# A nanobody against a helix and strand surface of a UspA domain

The surface covered by this nanobody lay where a helix met the neighbouring strands of a UspA domain-containing protein from Pteridaceae. It mixed acidic helix residues with a hydrophobic patch. All structures and binding changes here were computational predictions, not experimental observations.

Target sequence: MTSEAQEKGRTILVAVDEGEHSLYALEWALDTLLIGRLPNDCVYILYVKPSHANLSGPGLAFVLTTEAVNSLERYDESIFQKVMESVGKMCGQRKVHFEVKVLTGDPRDMITETAETLKATFLVMGSHGFGVIKRAFLGSVSDYCAHHVHCPVVIVKKPESLDDDE

Starting nanobody: QVQLVESGGGLVQAGGSLRLSCAASGIKILYAAMAWYRQDPGKQRALVARIVFDGNTKYDDSVKGRFTISRDNAKNTVHLQMNSLKPEDTAVYYCNARDYSTGEDYWGQGTQVTVSS

A model of the two together, with the target as the first chain:
Amino acid sequence: MTSEAQEKGRTILVAVDEGEHSLYALEWALDTLLIGRLPNDCVYILYVKPSHANLSGPGLAFVLTTEAVNSLERYDESIFQKVMESVGKMCGQRKVHFEVKVLTGDPRDMITETAETLKATFLVMGSHGFGVIKRAFLGSVSDYCAHHVHCPVVIVKKPESLDDDE
Amino acid sequence: QVQLVESGGGLVQAGGSLRLSCAASGIKILYAAMAWYRQDPGKQRALVARIVFDGNTKYDDSVKGRFTISRDNAKNTVHLQMNSLKPEDTAVYYCNARDYSTGEDYWGQGTQVTVSS
Repeated sequence: MTSEAQEKGRTILVAVDEGEHSLYALEWALDTLLIGRLPNDCVYILYVKPSHANLSGPGLAFVLTTEAVNSLERYDESIFQKVMESVGKMCGQRKVHFEVKVLTGDPRDMITETAETLKATFLVMGSHGFGVIKRAFLGSVSDYCAHHVHCPVVIVKKPESLDDDE
Repeated sequence: QVQLVESGGGLVQAGGSLRLSCAASGIKILYAAMAWYRQDPGKQRALVARIVFDGNTKYDDSVKGRFTISRDNAKNTVHLQMNSLKPEDTAVYYCNARDYSTGEDYWGQGTQVTVSS
């Protein structure tokens, strides 16, 4: 190994949402890939907030009261807090330092663009999630990222809790 | 625009206490890493305490057990409770916010803390 190789580290991007799949993926990466524990590792946790711009557009502006907007914001804040408390606990138990990025928009675009901007060594994500109707968006974000991100993508499948025939 | 306004500084005798407050506007502190820094004459600002999204905190070793950082997301304020103050705690204290979205740092104007013997 050269001295230049010893000075370089991995830049790891982990995309998280409120779903169990993305949090499972983070825990798996912490334990199996040892993210944040190898020399010069830089771990970034990306959370993508839903955009409410379409709800306040010309066609919907008269439907949304100030109270309704405030309620949506409070709900979004509570979800963010729950997710990031879990992230903080998982990383804290393993003494792993990480940086947080919070973006608003389409998760497909936000994850892909962030991976490029950070020049991520690899991206970690769950097979499902990101706050959409499951049938309409089954695997769509992870599938999109796998096709459009220019770095390796680790898609972690949570073991399914299939039917208990008991 | 983002504004951070500190208050609560002043003169106190050694062994005393002060509570610094930082009121934020133009930014929700839930989506930022919040911190207190100190600046001694002729030196760069140094981290005193930080509190992040999940409530986890980090302290400079010299203040552990004496200072406590806290936040109130509903009031959009951050506090630094400074107990058992020593003359070496004398400095200008700054509130800092680092936005998780942009990575930008925002700073308050600073508040003077003076601890007399």

Residues are numbered sequentially along each chain, without an antibody numbering scheme. Every mutation was in the binder, and every contact partner named belongs to the target. Each mutant was built on and compared with the current lead, initially the starting nanobody.

## CDR1 and the helix face

The first mutant combined p.Leu30Phe and p.Tyr31Phe. Binder Leu30 had rested on target Glu77 and Phe80, and Tyr31 on those residues plus Lys49 and Val102. It was predicted to bind far worse, and no reliable pose emerged. Extra bulk at 30 or the missing hydroxyl at 31 could have been responsible.

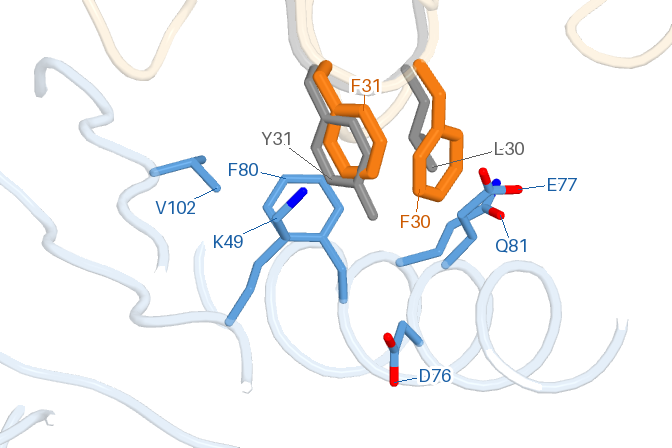
Binder p.Leu30Phe and p.Tyr31Phe overlaid on the lead's pose near target Lys49, Glu77 and Phe80, with old side chains gray, new ones orange and target residues blue. Only one of the repeated predictions is pictured each time, with dashes for its possible hydrogen bonds; the text follows the consensus of the predictions, so the two can differ.

Alone, p.Tyr31Glu replaced the ring lying against target Lys49, Glu77, Phe80 and Val102. This was predicted to destabilize the complex greatly, leaving the binder's placement uncertain. Glutamate might have paired with Lys49, but it probably sacrificed aromatic packing and brought negative charge close to Glu77.

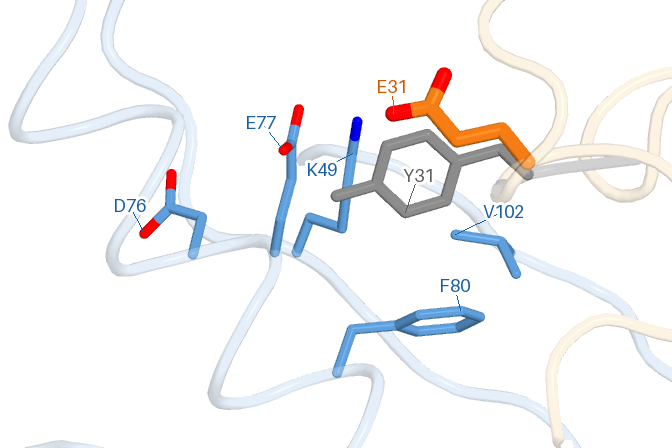
Binder p.Tyr31Glu overlaid on the lead's pose near target Lys49, Glu77 and Phe80.

## The hydrophobic patch and its borders

Next, p.Phe53Trp in CDR2 accompanied p.Ser101Thr in CDR3. Binder Phe53 had sat against target Phe80, Met84, Phe98 and Val100, while Ser101 only grazed Lys101, Val102 and Leu103. Predicted binding was much worse, with no dependable pose. Tryptophan may have crowded the patch, although the threonine could also have contributed.

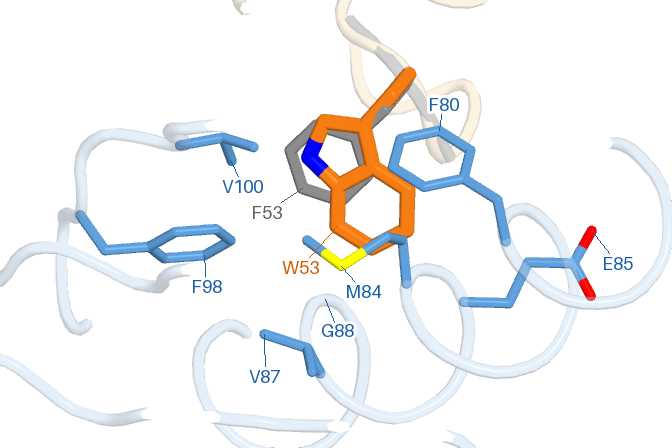
Binder p.Phe53Trp overlaid on the lead's pose near target Phe80, Met84 and Phe98.

The pair p.Leu30Ala and p.Tyr100Phe altered the binder's contacts with both the helix, at Glu77 and Phe80, and the strand, at Val100 and Val102. The mutant was predicted to bind far worse and could not be placed convincingly. Either the shorter side chain at 30 or the lost hydroxyl at 100 might have mattered.

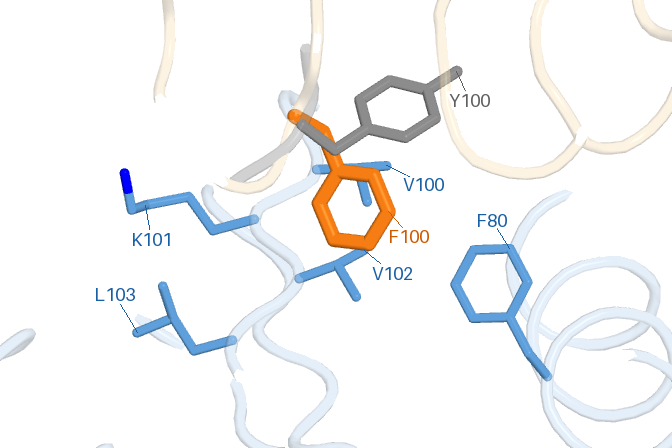
Binder p.Tyr100Phe overlaid on the lead's pose near target Val100, Lys101 and Val102.

Another mutant carried p.Leu30Trp and p.Tyr31Asp, changing both CDR1 residues that lay on target Glu77 and Phe80. A large destabilization of the complex was predicted, and the pose was unresolved. Aspartate plausibly shared glutamate's drawbacks at 31, but its effect could not be separated from the added bulk at 30.

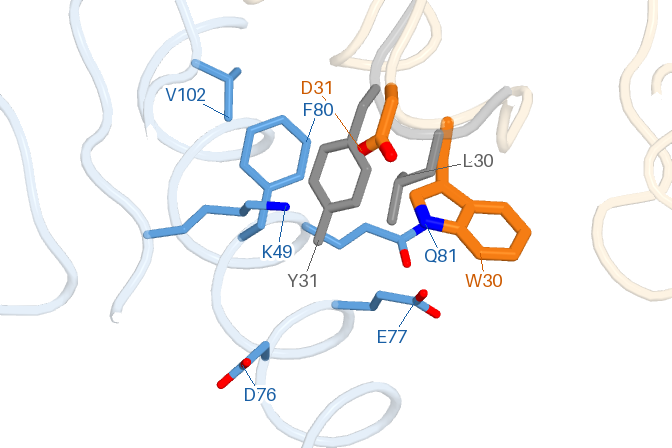
Binder p.Leu30Trp and p.Tyr31Asp overlaid on the lead's pose near target Lys49, Glu77 and Phe80.

With p.Leu30Pro came p.Asp54Asn. Binder Leu30 had leaned on target Glu77 and Phe80, whereas Asp54 only brushed Met84, Glu85 and Gly88. This mutant was predicted to bind much worse, without a trustworthy pose. Proline restricts the backbone and may have distorted CDR1, though removing the charge at 54 was not tested separately.

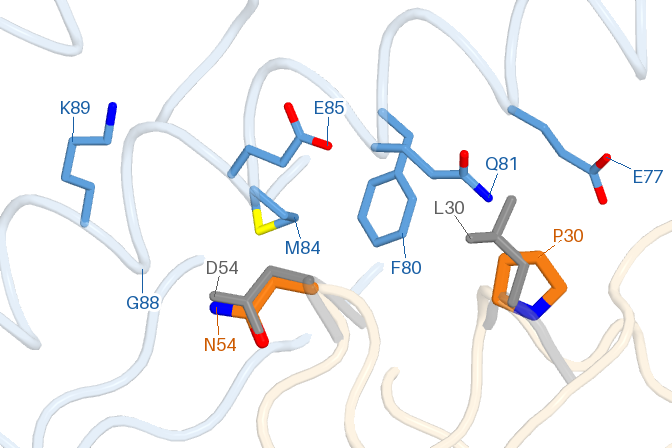
Binder p.Leu30Pro and p.Asp54Asn with target Glu77, Phe80, Met84 and Glu85.

The mutations p.Lys28Val and p.Phe53Ile replaced the binder lysine that formed salt bridges with target Glu73 and Glu77, and the ring on Phe80, Met84, Phe98 and Val100. Together they were predicted to destabilize the complex severely, and no clear binding arrangement resulted. Losing the positive charge was one plausible cause, and a poor fit of branched isoleucine another.

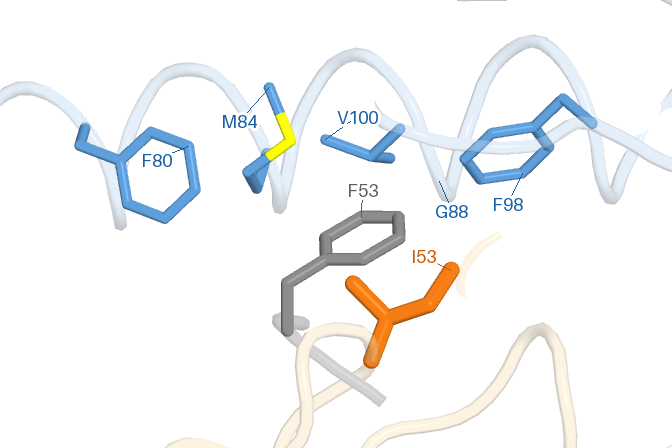
Binder p.Phe53Ile with target Phe80, Met84, Phe98 and Val100.

In CDR3, p.Tyr100Trp enlarged the ring resting on target Val100 and Val102. The mutant was predicted to bind far worse and had no well-defined pose. Aromatic character alone was apparently insufficient, and this strand surface may have required tyrosine's particular shape or hydroxyl.

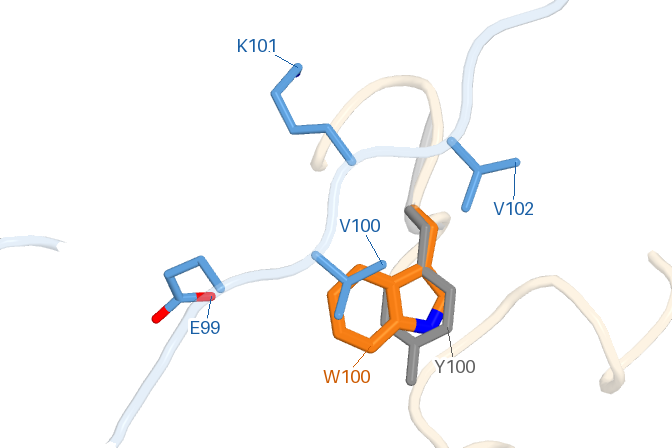
Binder p.Tyr100Trp overlaid on the lead's pose near target Val100, Lys101 and Val102.

## Loop positions around the helix and strand

The combination of p.Ile29Val in CDR1 and p.Asn56Ser in CDR2 shortened binder residues that had no persistent contact with the target. It was predicted to bind better and became the current lead, carrying both mutations forward. Neither new residue touched the target consistently, but binder Leu30 now also reached Gln81. A small adjustment of the loops was a possible explanation, with neither mutation individually credited.

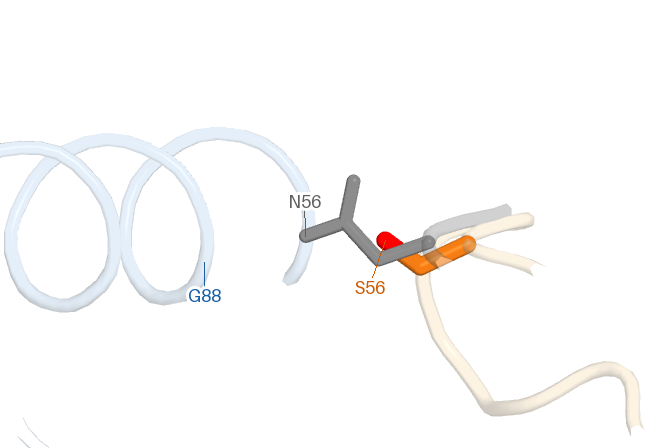
Binder p.Asn56Ser with target Gly88.

On this background, p.Leu30Asn changed the side chain lying along target Glu77, Phe80 and Gln81. Much worse binding was predicted, and the pose became uncertain. Asparagine is close to leucine in size but polar, which suggested that hydrophobic contact with Phe80 mattered. The unfavorable paired mutants at 30 were consistent with a need for both leucine's shape and its chemistry.

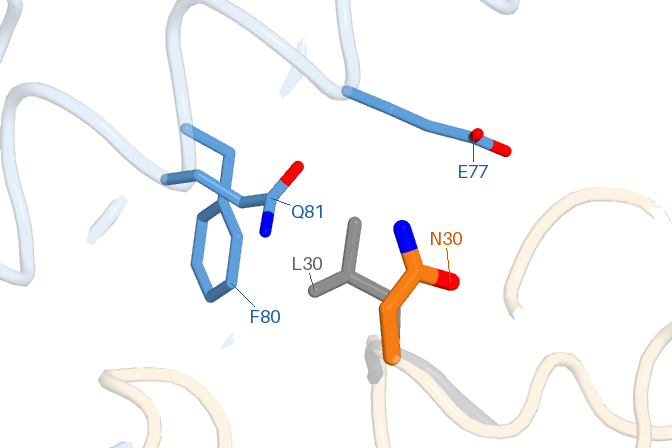
Binder p.Leu30Asn overlaid on the lead's pose near target Glu77, Phe80 and Gln81.

The next mutant joined p.Lys28Gly with p.Tyr31Arg. Binder Lys28 had paired with target Glu73 and Glu77, and Tyr31 had covered Lys49, Glu77, Phe80 and Val102. The mutations were predicted to destabilize the complex greatly, with no credible placement. Glycine could form no salt bridge, while arginine lacked the ring and may have been repelled by Lys49.

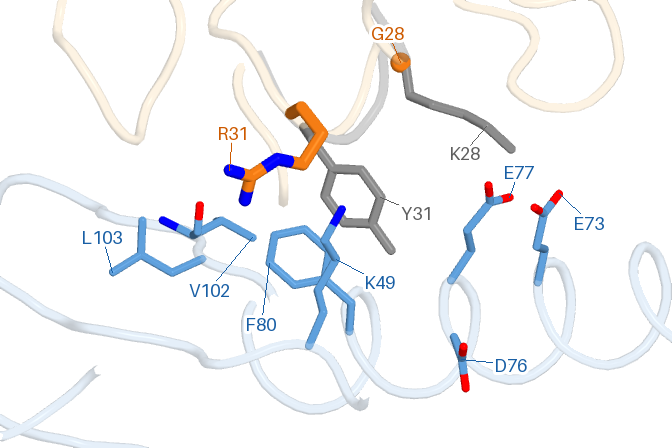
Binder p.Lys28Gly and p.Tyr31Arg overlaid on the lead's pose near target Lys49, Glu73 and Glu77.

By itself, p.Asp54Gly removed a binder side chain that touched target Glu85 in the current lead. It was predicted to bind far worse, and no pose was convincing. Losing a contact between acidic residues did not readily explain this. Aspartate may instead have helped hold CDR2 in shape.

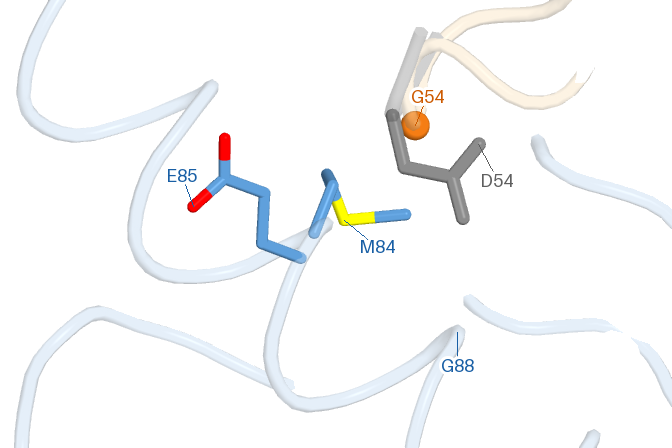
Binder p.Asp54Gly overlaid on the lead's pose near target Met84, Glu85 and Gly88.

The mutation p.Ser101Leu changed a binder residue that made a backbone hydrogen bond to target Lys101. Here the complex was predicted to be strongly destabilized, and the binder's position was unsettled. A larger, branched side chain may have kept CDR3 from approaching the strand, which could also have applied to the earlier threonine.

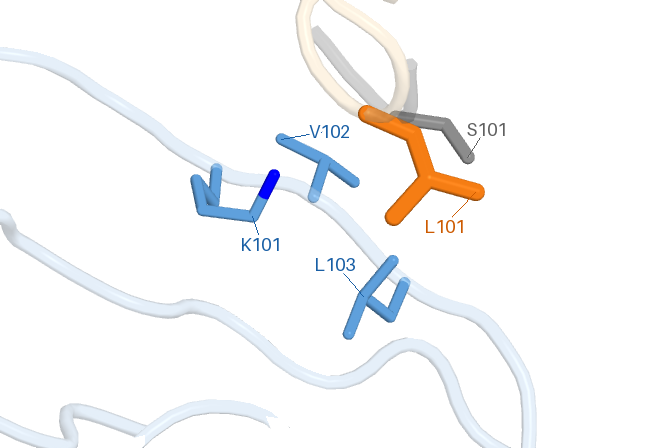
Binder p.Ser101Leu overlaid on the lead's pose near target Lys101, Val102 and Leu103.

Then p.Tyr31Thr was paired with p.Asp54Ile, replacing the binder's ring on target Lys49, Glu77, Phe80 and Val102 and its aspartate beside Glu85. The prediction was for far worse binding, without a reliable pose. Threonine kept a hydroxyl but probably lacked tyrosine's reach, and isoleucine may have disturbed CDR2.

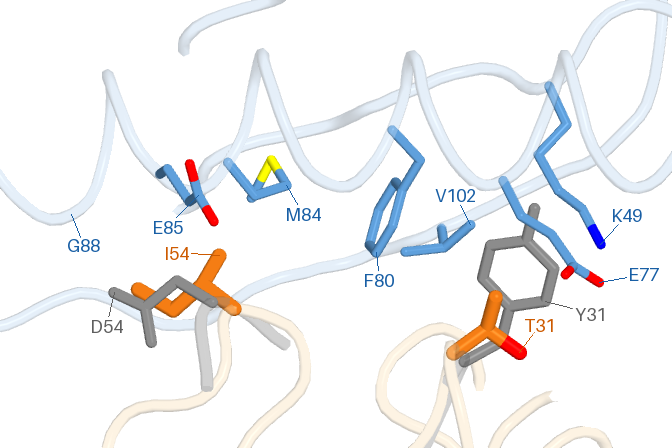
Binder p.Tyr31Thr and p.Asp54Ile overlaid on the lead's pose near target Glu77, Phe80 and Glu85.

## Along CDR2 and CDR3

At binder position 52, p.Val52Ile lengthened a residue with no sustained target contact. This mutant was predicted to bind about as well as the current lead, which was retained. Isoleucine also stayed clear of the target, so its extra carbon presumably had little bearing on the interface.

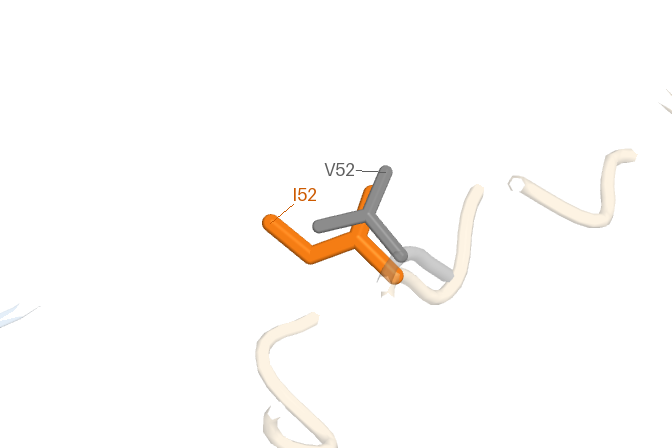
Binder p.Val52Ile, with no target residue close enough to be drawn.

Beside it, p.Phe53Ala removed the ring that contacted target Phe80, Met84, Phe98 and Val100. The mutant was predicted to bind far better and became the current lead. Alanine still touched Phe80 and Met84, and binder Asp54 exchanged its contact with Glu85 for one with Gly88. Binder Lys28 lost its salt bridge to Glu73, and Leu30 no longer reached Gln81.

The lost contacts did not explain the gain, but the small side chain may have let CDR2 settle more comfortably against the helix. That reading fitted the tryptophan and isoleucine mutants, since both residues are bulkier than alanine, although each had come with a second mutation.

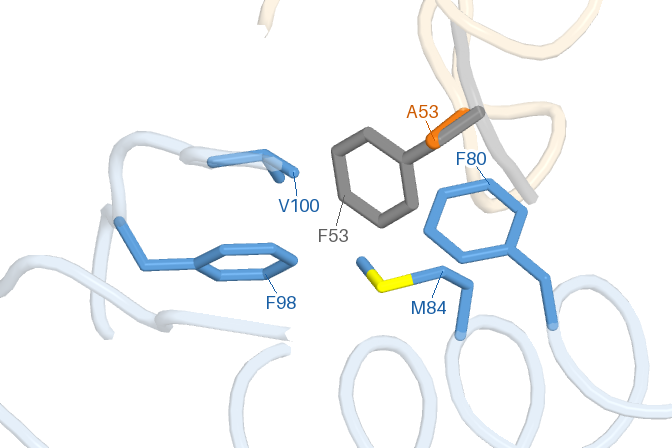
Binder p.Phe53Ala with target Phe80, Met84, Phe98 and Val100.

In CDR3, p.Gly103Phe put a ring on a binder position that had no lasting target contact. It was predicted to destabilize the complex severely, and no dependable pose was found. The loop may have needed glycine's backbone freedom or lacked room for the ring.

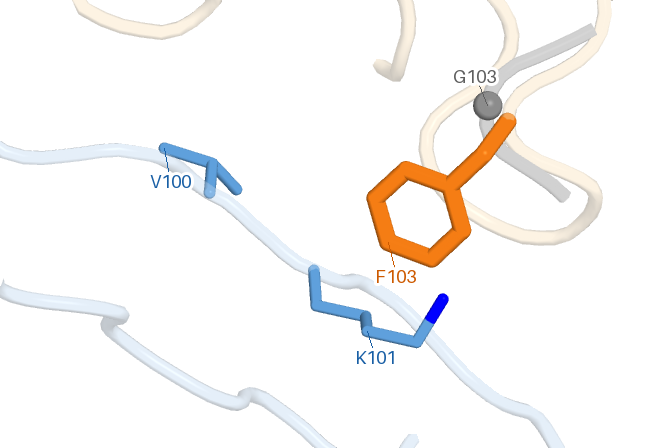
Binder p.Gly103Phe overlaid on the lead's pose near target Val100 and Lys101.

## The whole interface

The best design carried p.Ile29Val, p.Phe53Ala and p.Asn56Ser. It was predicted to bind far better than the starting nanobody, with a confidently modelled interface.

Final nanobody: QVQLVESGGGLVQAGGSLRLSCAASGIKVLYAAMAWYRQDPGKQRALVARIVADGSTKYDDSVKGRFTISRDNAKNTVHLQMNSLKPEDTAVYYCNARDYSTGEDYWGQGTQVTVSS

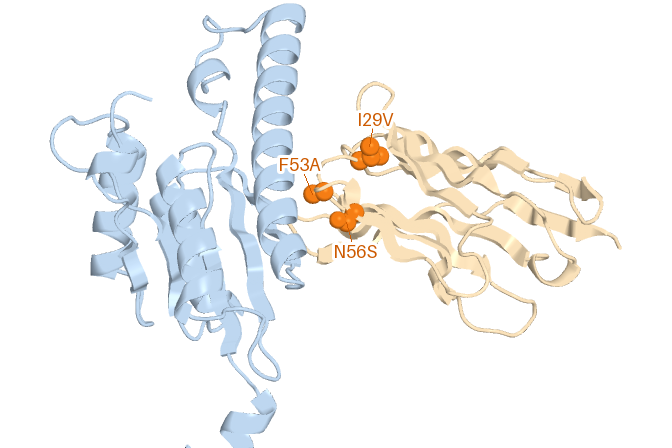
The final complex, with the target pale blue, the binder pale orange and side chains that differ from the start as orange spheres.

Along the helix, the predictions favored binder Lys28 forming a salt bridge with target Glu77, hydrophobic Leu30 on Glu77 and Phe80, and the Tyr31 ring spanning Lys49, Glu77, Phe80 and Val102. Polar asparagine at 30 and acidic glutamate at 31 were each unfavorable alone. Support for Lys28 was weaker, because it was only changed in pairs.

In CDR2, they favored a small alanine at 53 against target Phe80 and Met84, with Asp54 beside Met84, Gly88 and Phe98. Binder Val29 and Ser56 were supported only as a pair.

At the strand, they favored binder Tyr100 lying on target Val100, Lys101 and Val102, with a hydrogen bond between its backbone and that of Val102. Small, polar Ser101 added a backbone hydrogen bond to target Lys101. The predictions argued against glycine at binder position 54 and against added bulk at 53, 100, 101 and 103.